The target is a Gfo/Idh/MocA family oxidoreductase from Cytobacillus firmus.

Target sequence: MFPWHIVQLLKCLRIRYNGELGNIKKVELHLQFKQWPREWQQNDWISSREQGGFIREVAPHFIHMIHDVFGELDCVHSFVEYPEDERFCETSFSSLLTLPGGIPVLFNGIAGIGQQEHLSFKVFGDKGTLDMQNWSLLVQSTTENSGEIIKLNEPETSLPAELLKAIRGDKTLLVSFKEGHQVQKVLERILLS

Starting minibinder: RSEFEIFDDAGRKVAEADTEEEAQRAVARALLELLERRGDASAFFPVRVRERGKRYPFFVFVN

All structures and effects on binding here are computed predictions, not measurements.

## Variant 1

Problem: What does A23->G + A41->E, in the binder's first helix and a loop, do to the starting design?

Solution: Predicted binding is much stronger, and this becomes the baseline. G23 only grazes target F177, where the alanine packed, while E41 brushes target M1 and W40. Binder Q24 leaves F177 and hydrogen-bonds to the target backbone at L174 and V175. Losing the methyl group may let the helix settle differently, but neither swap is tested alone.

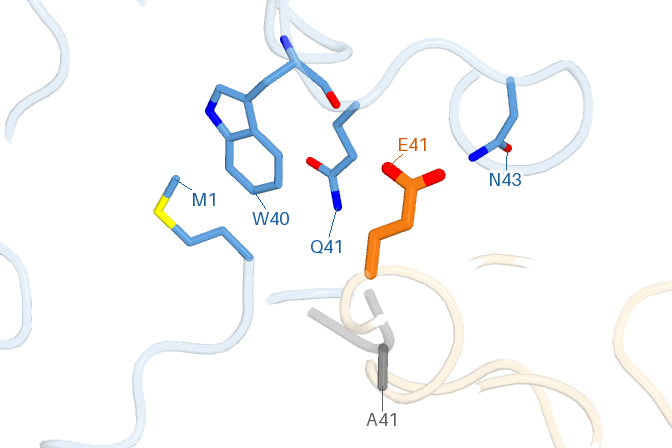
A41->E near target M1, W40, Q41 and N43, with the old binder overlaid on the new pose, the old side chain gray, the new one orange and target residues blue. Throughout, dashed lines are the polar contacts of just the one model drawn; a bond that most other predictions lack is treated as absent in the text.

## Variant 2

Problem: How does F4->V, in the binder's first strand, fare?

Solution: It is a far poorer predicted binder. F4 packs against target F177, which valine hardly reaches. The pose shifts, and binder Q24 trades its bonds to target L174 and V175 for one to the F177 backbone. A large ring here probably helps seat the binder.

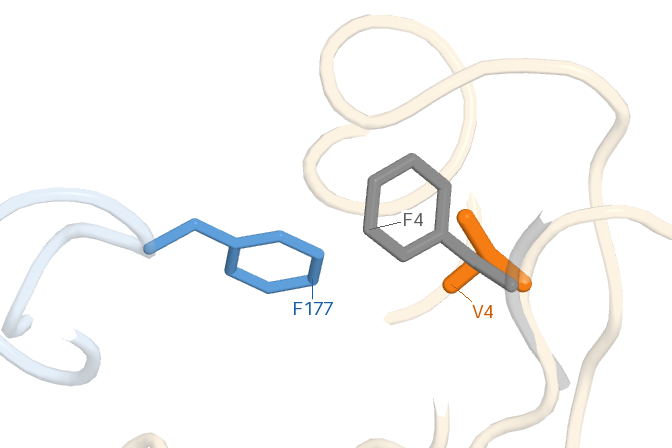
F4->V beside target F177, with the old binder overlaid on the new pose.

## Variant 3

Problem: What follows from E20->L + Y56->I, in the binder's helix and a loop?

Solution: Predicted affinity is much lower. L20 lies against target F177, K178 and H181 but cannot make the glutamate's hydrogen bond to the F177 backbone. I56 keeps the tyrosine's contacts with target E188 and L192 and adds R56 and L191. The pose moves, and the added hydrophobic contact apparently does not compensate. Either swap could be responsible.

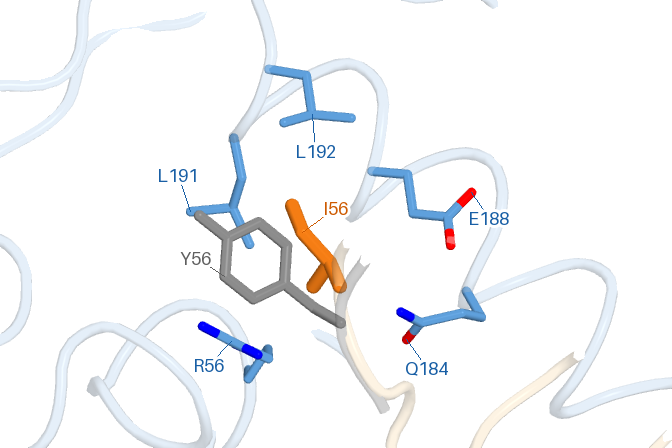
Y56->I near target R56, E188, L191 and L192, with the old binder overlaid on the new pose.

## Variant 4

Problem: What about R25->Q + Y56->E, in the same helix and loop?

Solution: The pair is computed to be favorable and is carried forward. Like the arginine, Q25 packs on target I167 and hydrogen-bonds to its backbone. E56 stays against target E188 but gives up L192. The binder becomes more negative, yet these contacts do not explain the gain or show which swap provides it.

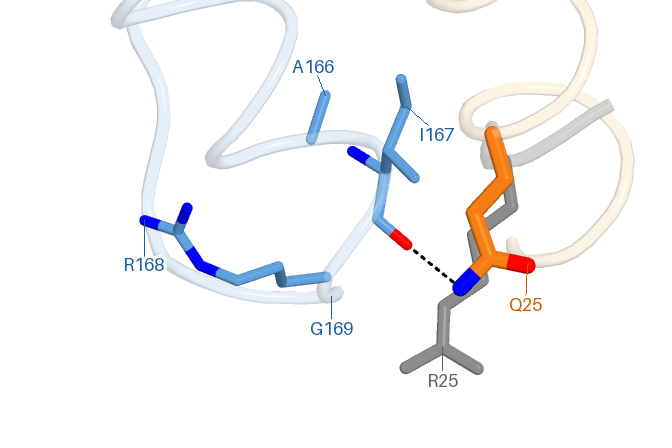
R25->Q beside target A166, I167, R168 and G169.

## Variant 5

Problem: How does the binder respond to Q25->A + F58->T, in its helix and fourth strand?

Solution: It is predicted to bind much more weakly. A25 loses the hydrogen bond to target I167. F58 covers target F177, G180, H181 and Q184, whereas threonine just skims Q184. Uncovering that surface seems the likelier cost, though the swaps are not separated.

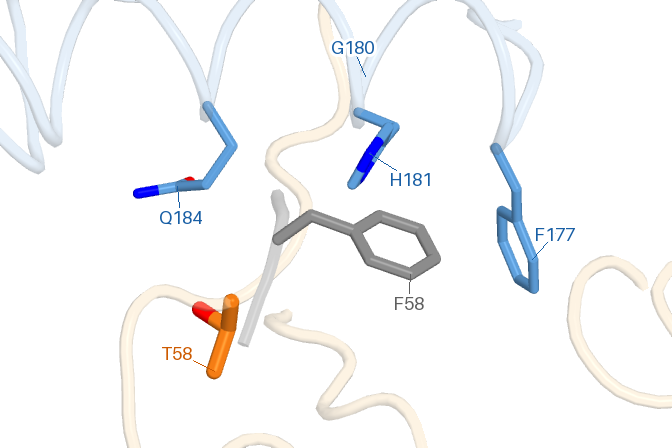
F58->T facing target F177, G180, H181 and Q184.

## Variant 6

Problem: Does the loop swap E41->P matter?

Solution: Predicted affinity is essentially unchanged, so the baseline stays. E41 now rests against target L159, while proline makes no lasting contact. The glutamate therefore appears dispensable here.

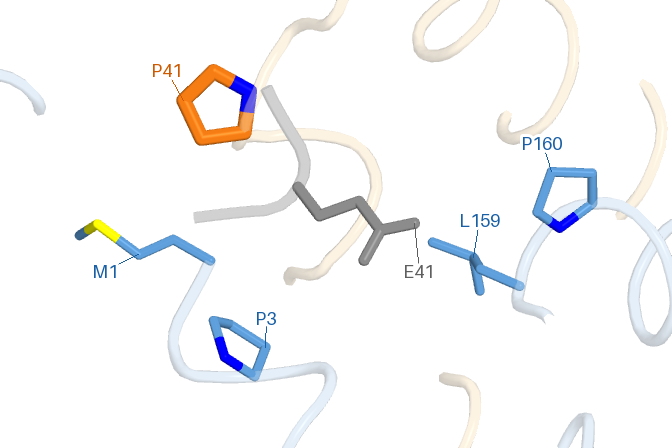
E41->P near target M1, P3, L159 and P160.

## Variant 7

Problem: What happens when the helix swap joins a loop swap in E20->L + K54->S?

Solution: The combination is computed to be strongly unfavorable. L20 adds target H181 to the F177 contact, and binder position 54 is marginal as either lysine or serine. As in variant 3, binder Q24 slips from target L174 toward S176 and F177. The repeat casts suspicion on leucine at 20, although it never appears alone.

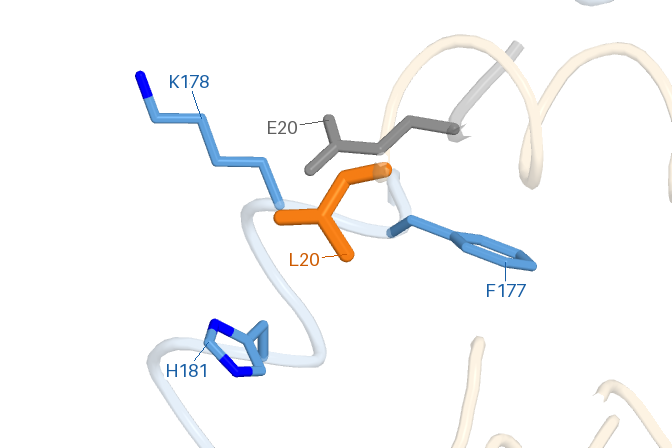
E20->L beside target F177, K178 and H181.

## Variant 8

Problem: What is the effect of Q25->Y + N63->Q, in the binder's helix and at its C-terminus?

Solution: Predicted binding is about the same, and neither swap is kept. Y25 packs on target I167 without the hydrogen bond. Q63 retains an amide and, like asparagine, bonds to target H61, H64 and the L173 backbone. Binder Q24 loses its bonds to target L174 and V175, so their loss alone probably cannot explain the earlier drops.

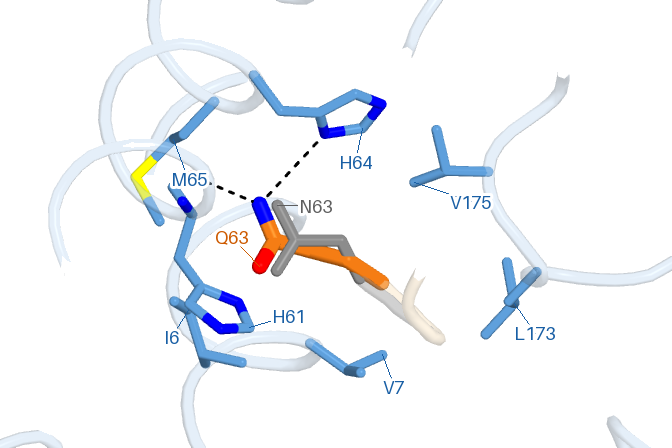
N63->Q among target I6, H61, H64 and L173.

## Variant 9

Problem: How does V62->K, in the binder's terminal loop, compare with the baseline?

Solution: This variant is a much poorer predicted binder. V62 nestles among target L159, E162, L163, L173 and L174. Lysine keeps only L159 from that group and reaches toward target P3 and W4. A long, charged side chain probably suits this leucine-rich site badly.

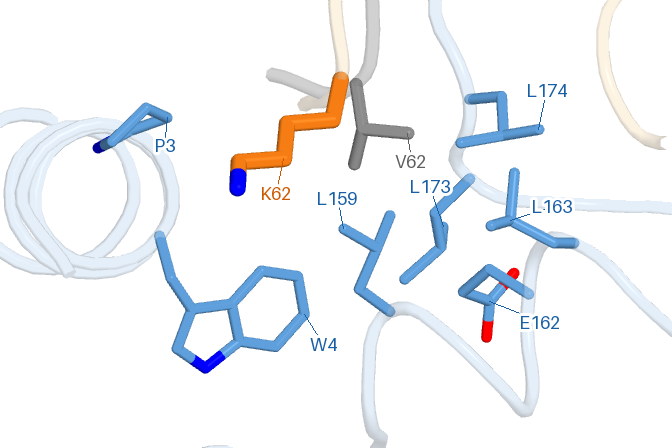
V62->K near target P3, W4, L159, L163, L173 and L174.

## Variant 10

Problem: What comes of R48->K + N63->L, in the binder's third strand and last residue?

Solution: Predicted affinity is lower. K48 still contacts target W45 and Q51 but lacks the arginine's salt bridge to E57. L63 packs on target I6, L10 and H64, giving up the hydrogen bonds to H61, H64 and L173. Both swaps remove polar interactions, and either may account for the decline.

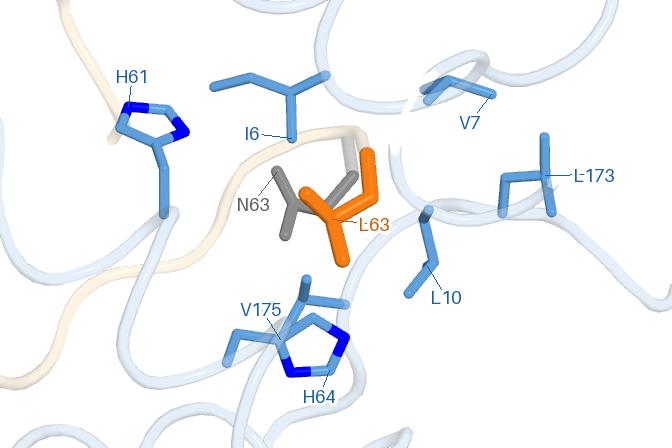
N63->L among target I6, L10, H61, H64 and L173.

## Variant 11

Problem: What does F59->P do in the binder's fourth strand?

Solution: The variant is predicted to bind more tightly and becomes the baseline. Phenylalanine contacts target R56, P60 and L187, while proline keeps P60 and picks up V183 and Q184. Elsewhere, binder R38 bonds to the target W40 backbone and binder P46 meets target E57. The compact ring may fit closer to the target helix or stiffen the binder's backbone.

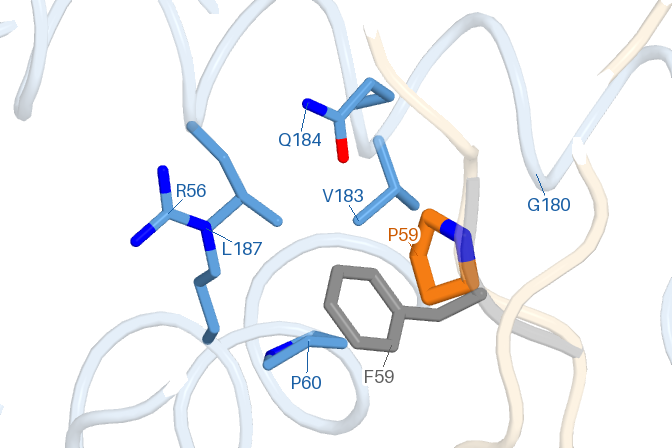
F59->P near target R56, P60, V183, Q184 and L187.

## Variant 12

Problem: How do the strand and loop swaps F4->Y + F44->L fare?

Solution: The pair is computed to be neutral and is not adopted. Y4 packs on target F177 as phenylalanine does, supporting the idea that the ring is what valine lacks. L44 gives up the packing on target F2, I6, H61 and W135, instead touching P3 and bonding through its backbone to H61.

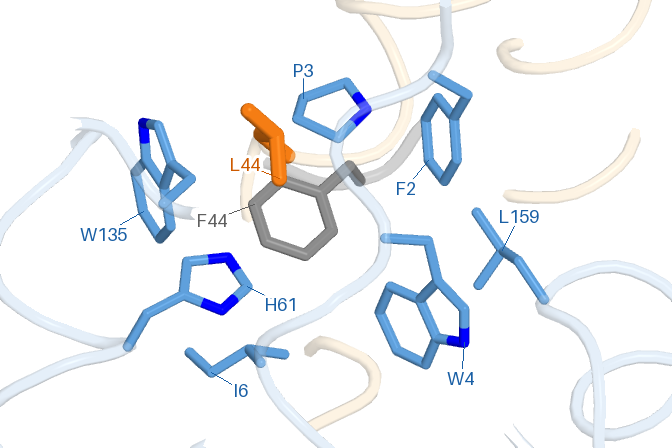
F44->L near target F2, P3, I6, H61 and W135.

## Variant 13

Problem: What if the loop swap comes with a helix swap, as R38->H + F44->L?

Solution: There is no clear change in predicted binding, and the baseline stands. H38 has no stable target contact, so the arginine's bond to target W40 disappears. L44 again makes a backbone hydrogen bond to target H61. Neither original side chain seems essential.

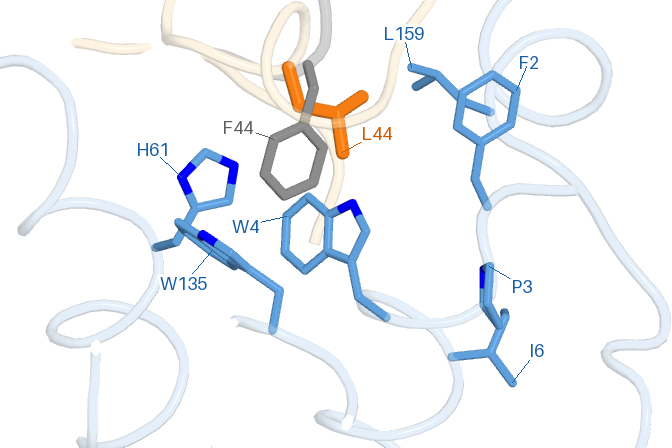
F44->L shown with target F2, I6, H61 and W135.

## Variant 14

Problem: What results from E51->G + E56->I, in the binder's third strand and the following loop?

Solution: Predicted binding is far weaker. Glycine removes the hydrogen bond and packing that E51 makes with target H181. I56 loses the bond to target Q51 and the contact with E188, only grazing H181 and Q184. The pose shifts. Lost polar anchors or a strand loosened by glycine could be the cause. Isoleucine at 56 also features in variant 3, but never alone.

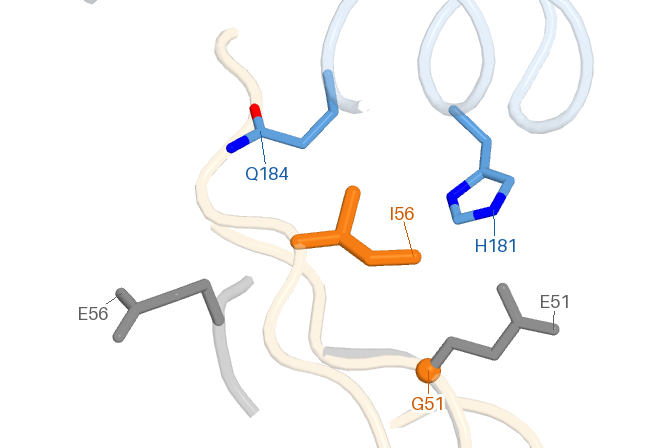
E51->G + E56->I near target H181 and Q184, with the old binder overlaid on the new pose.

## Variant 15

Problem: How does K54->L + F58->M, in a loop and the fourth strand, affect the binder?

Solution: Predicted affinity holds level, and the baseline is retained. Binder position 54 still scarcely meets target H181. M58 loses target Q184 but covers F177, G180 and H181. Set beside threonine in variant 5, this suggests that hydrophobic reach matters more at 58 than aromaticity.

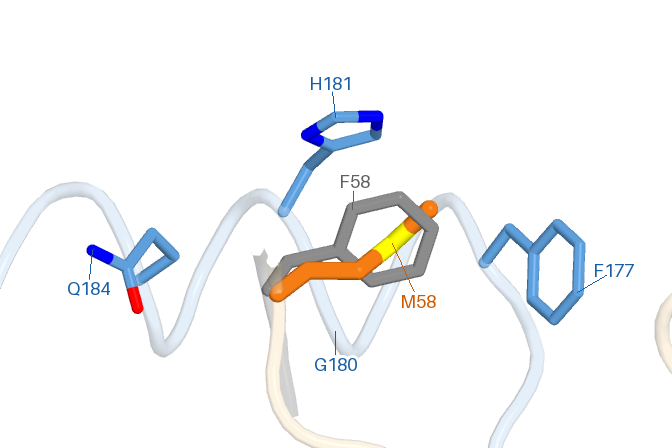
F58->M facing target F177, G180, H181 and Q184.

## Variant 16

Problem: What does the loop swap F44->L do by itself?

Solution: It is neither a better nor a poorer predicted binder and is set aside. This time leucine leaves target F2, I6, H61 and W135 for L159. Its contacts vary between variants while the outcome does not, suggesting that this position is not a firm anchor.

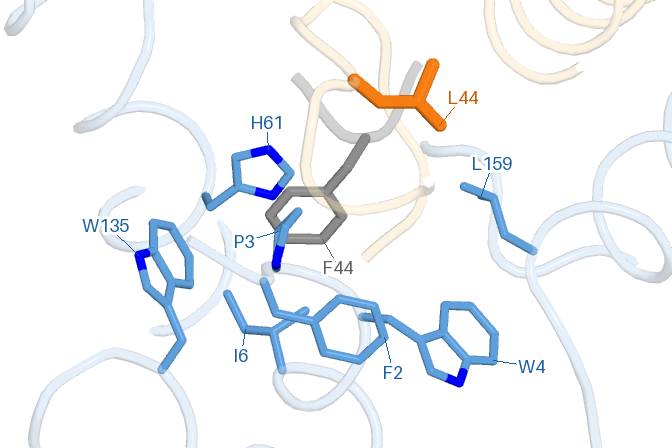
F44->L near target F2, I6, H61, W135 and L159.

## Variant 17

Problem: What does V62->P do to the binder's terminal loop?

Solution: It is predicted to bind about as tightly as the baseline, which stays. Proline loses target E162 and L163 but remains against L159, L173 and L174. Unlike lysine, it is compact and nonpolar, which is probably what this site needs.

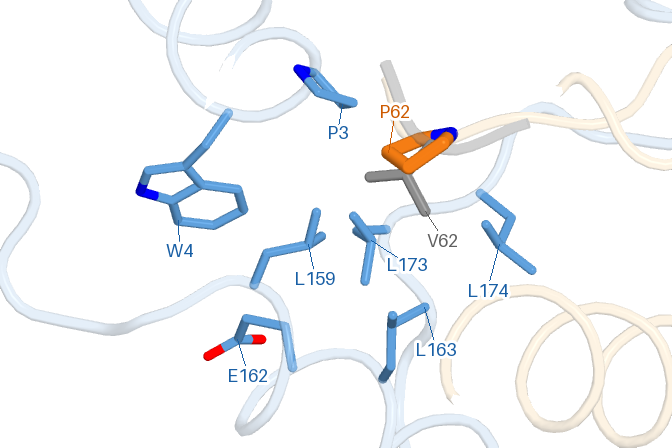
V62->P among target L159, E162, L163, L173 and L174.

## What the predictions favor

The best design overall is variant 11, a far better predicted binder than the start, with a confidently modelled interface. It carries A23->G + A41->E + R25->Q + Y56->E + F59->P.

Final sequence: RSEFEIFDDAGRKVAEADTEEEGQQAVARALLELLERRGDESAFFPVRVRERGKREPFPVFVN

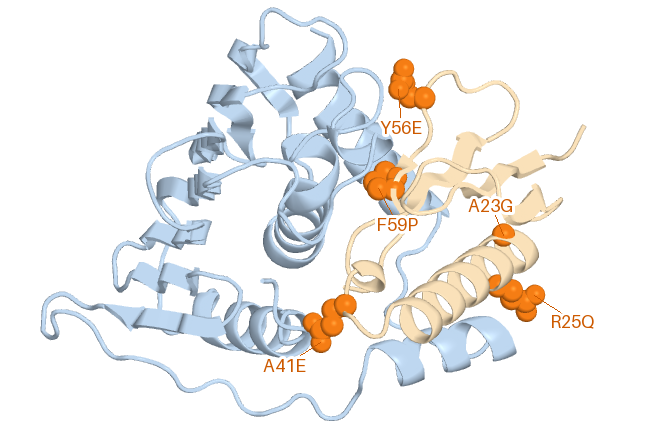
The final complex, with the target pale blue, the binder pale orange and side chains that differ from the start as orange spheres.

The predictions favor enclosing target F177 with an aromatic ring at binder position 4 and a large hydrophobic side chain, phenylalanine or methionine, at 58. They favor proline over phenylalanine at 59, against target P60, V183 and Q184, and a compact nonpolar residue at 62, among the target's leucines. Binder A28, L31, L32 and L35 line the target helix around L163, though none is varied.

The favored polar groups are known only from paired swaps: glutamates at binder positions 20, 51 and 56, facing target F177, H181 and Q51; arginine at 48 for target E57; and an amide at 63 for target H61 and H64. Glycine at 23 belongs to the largest gain, without sole credit. Binder positions 38, 41, 44 and 54 appear tolerant.

The clearest swaps to avoid are valine at 4 and lysine at 62. Threonine at 58, glycine at 51, leucine at 20 or 63 and isoleucine at 56 are also suspect, since each appears only in variants with weaker predicted binding.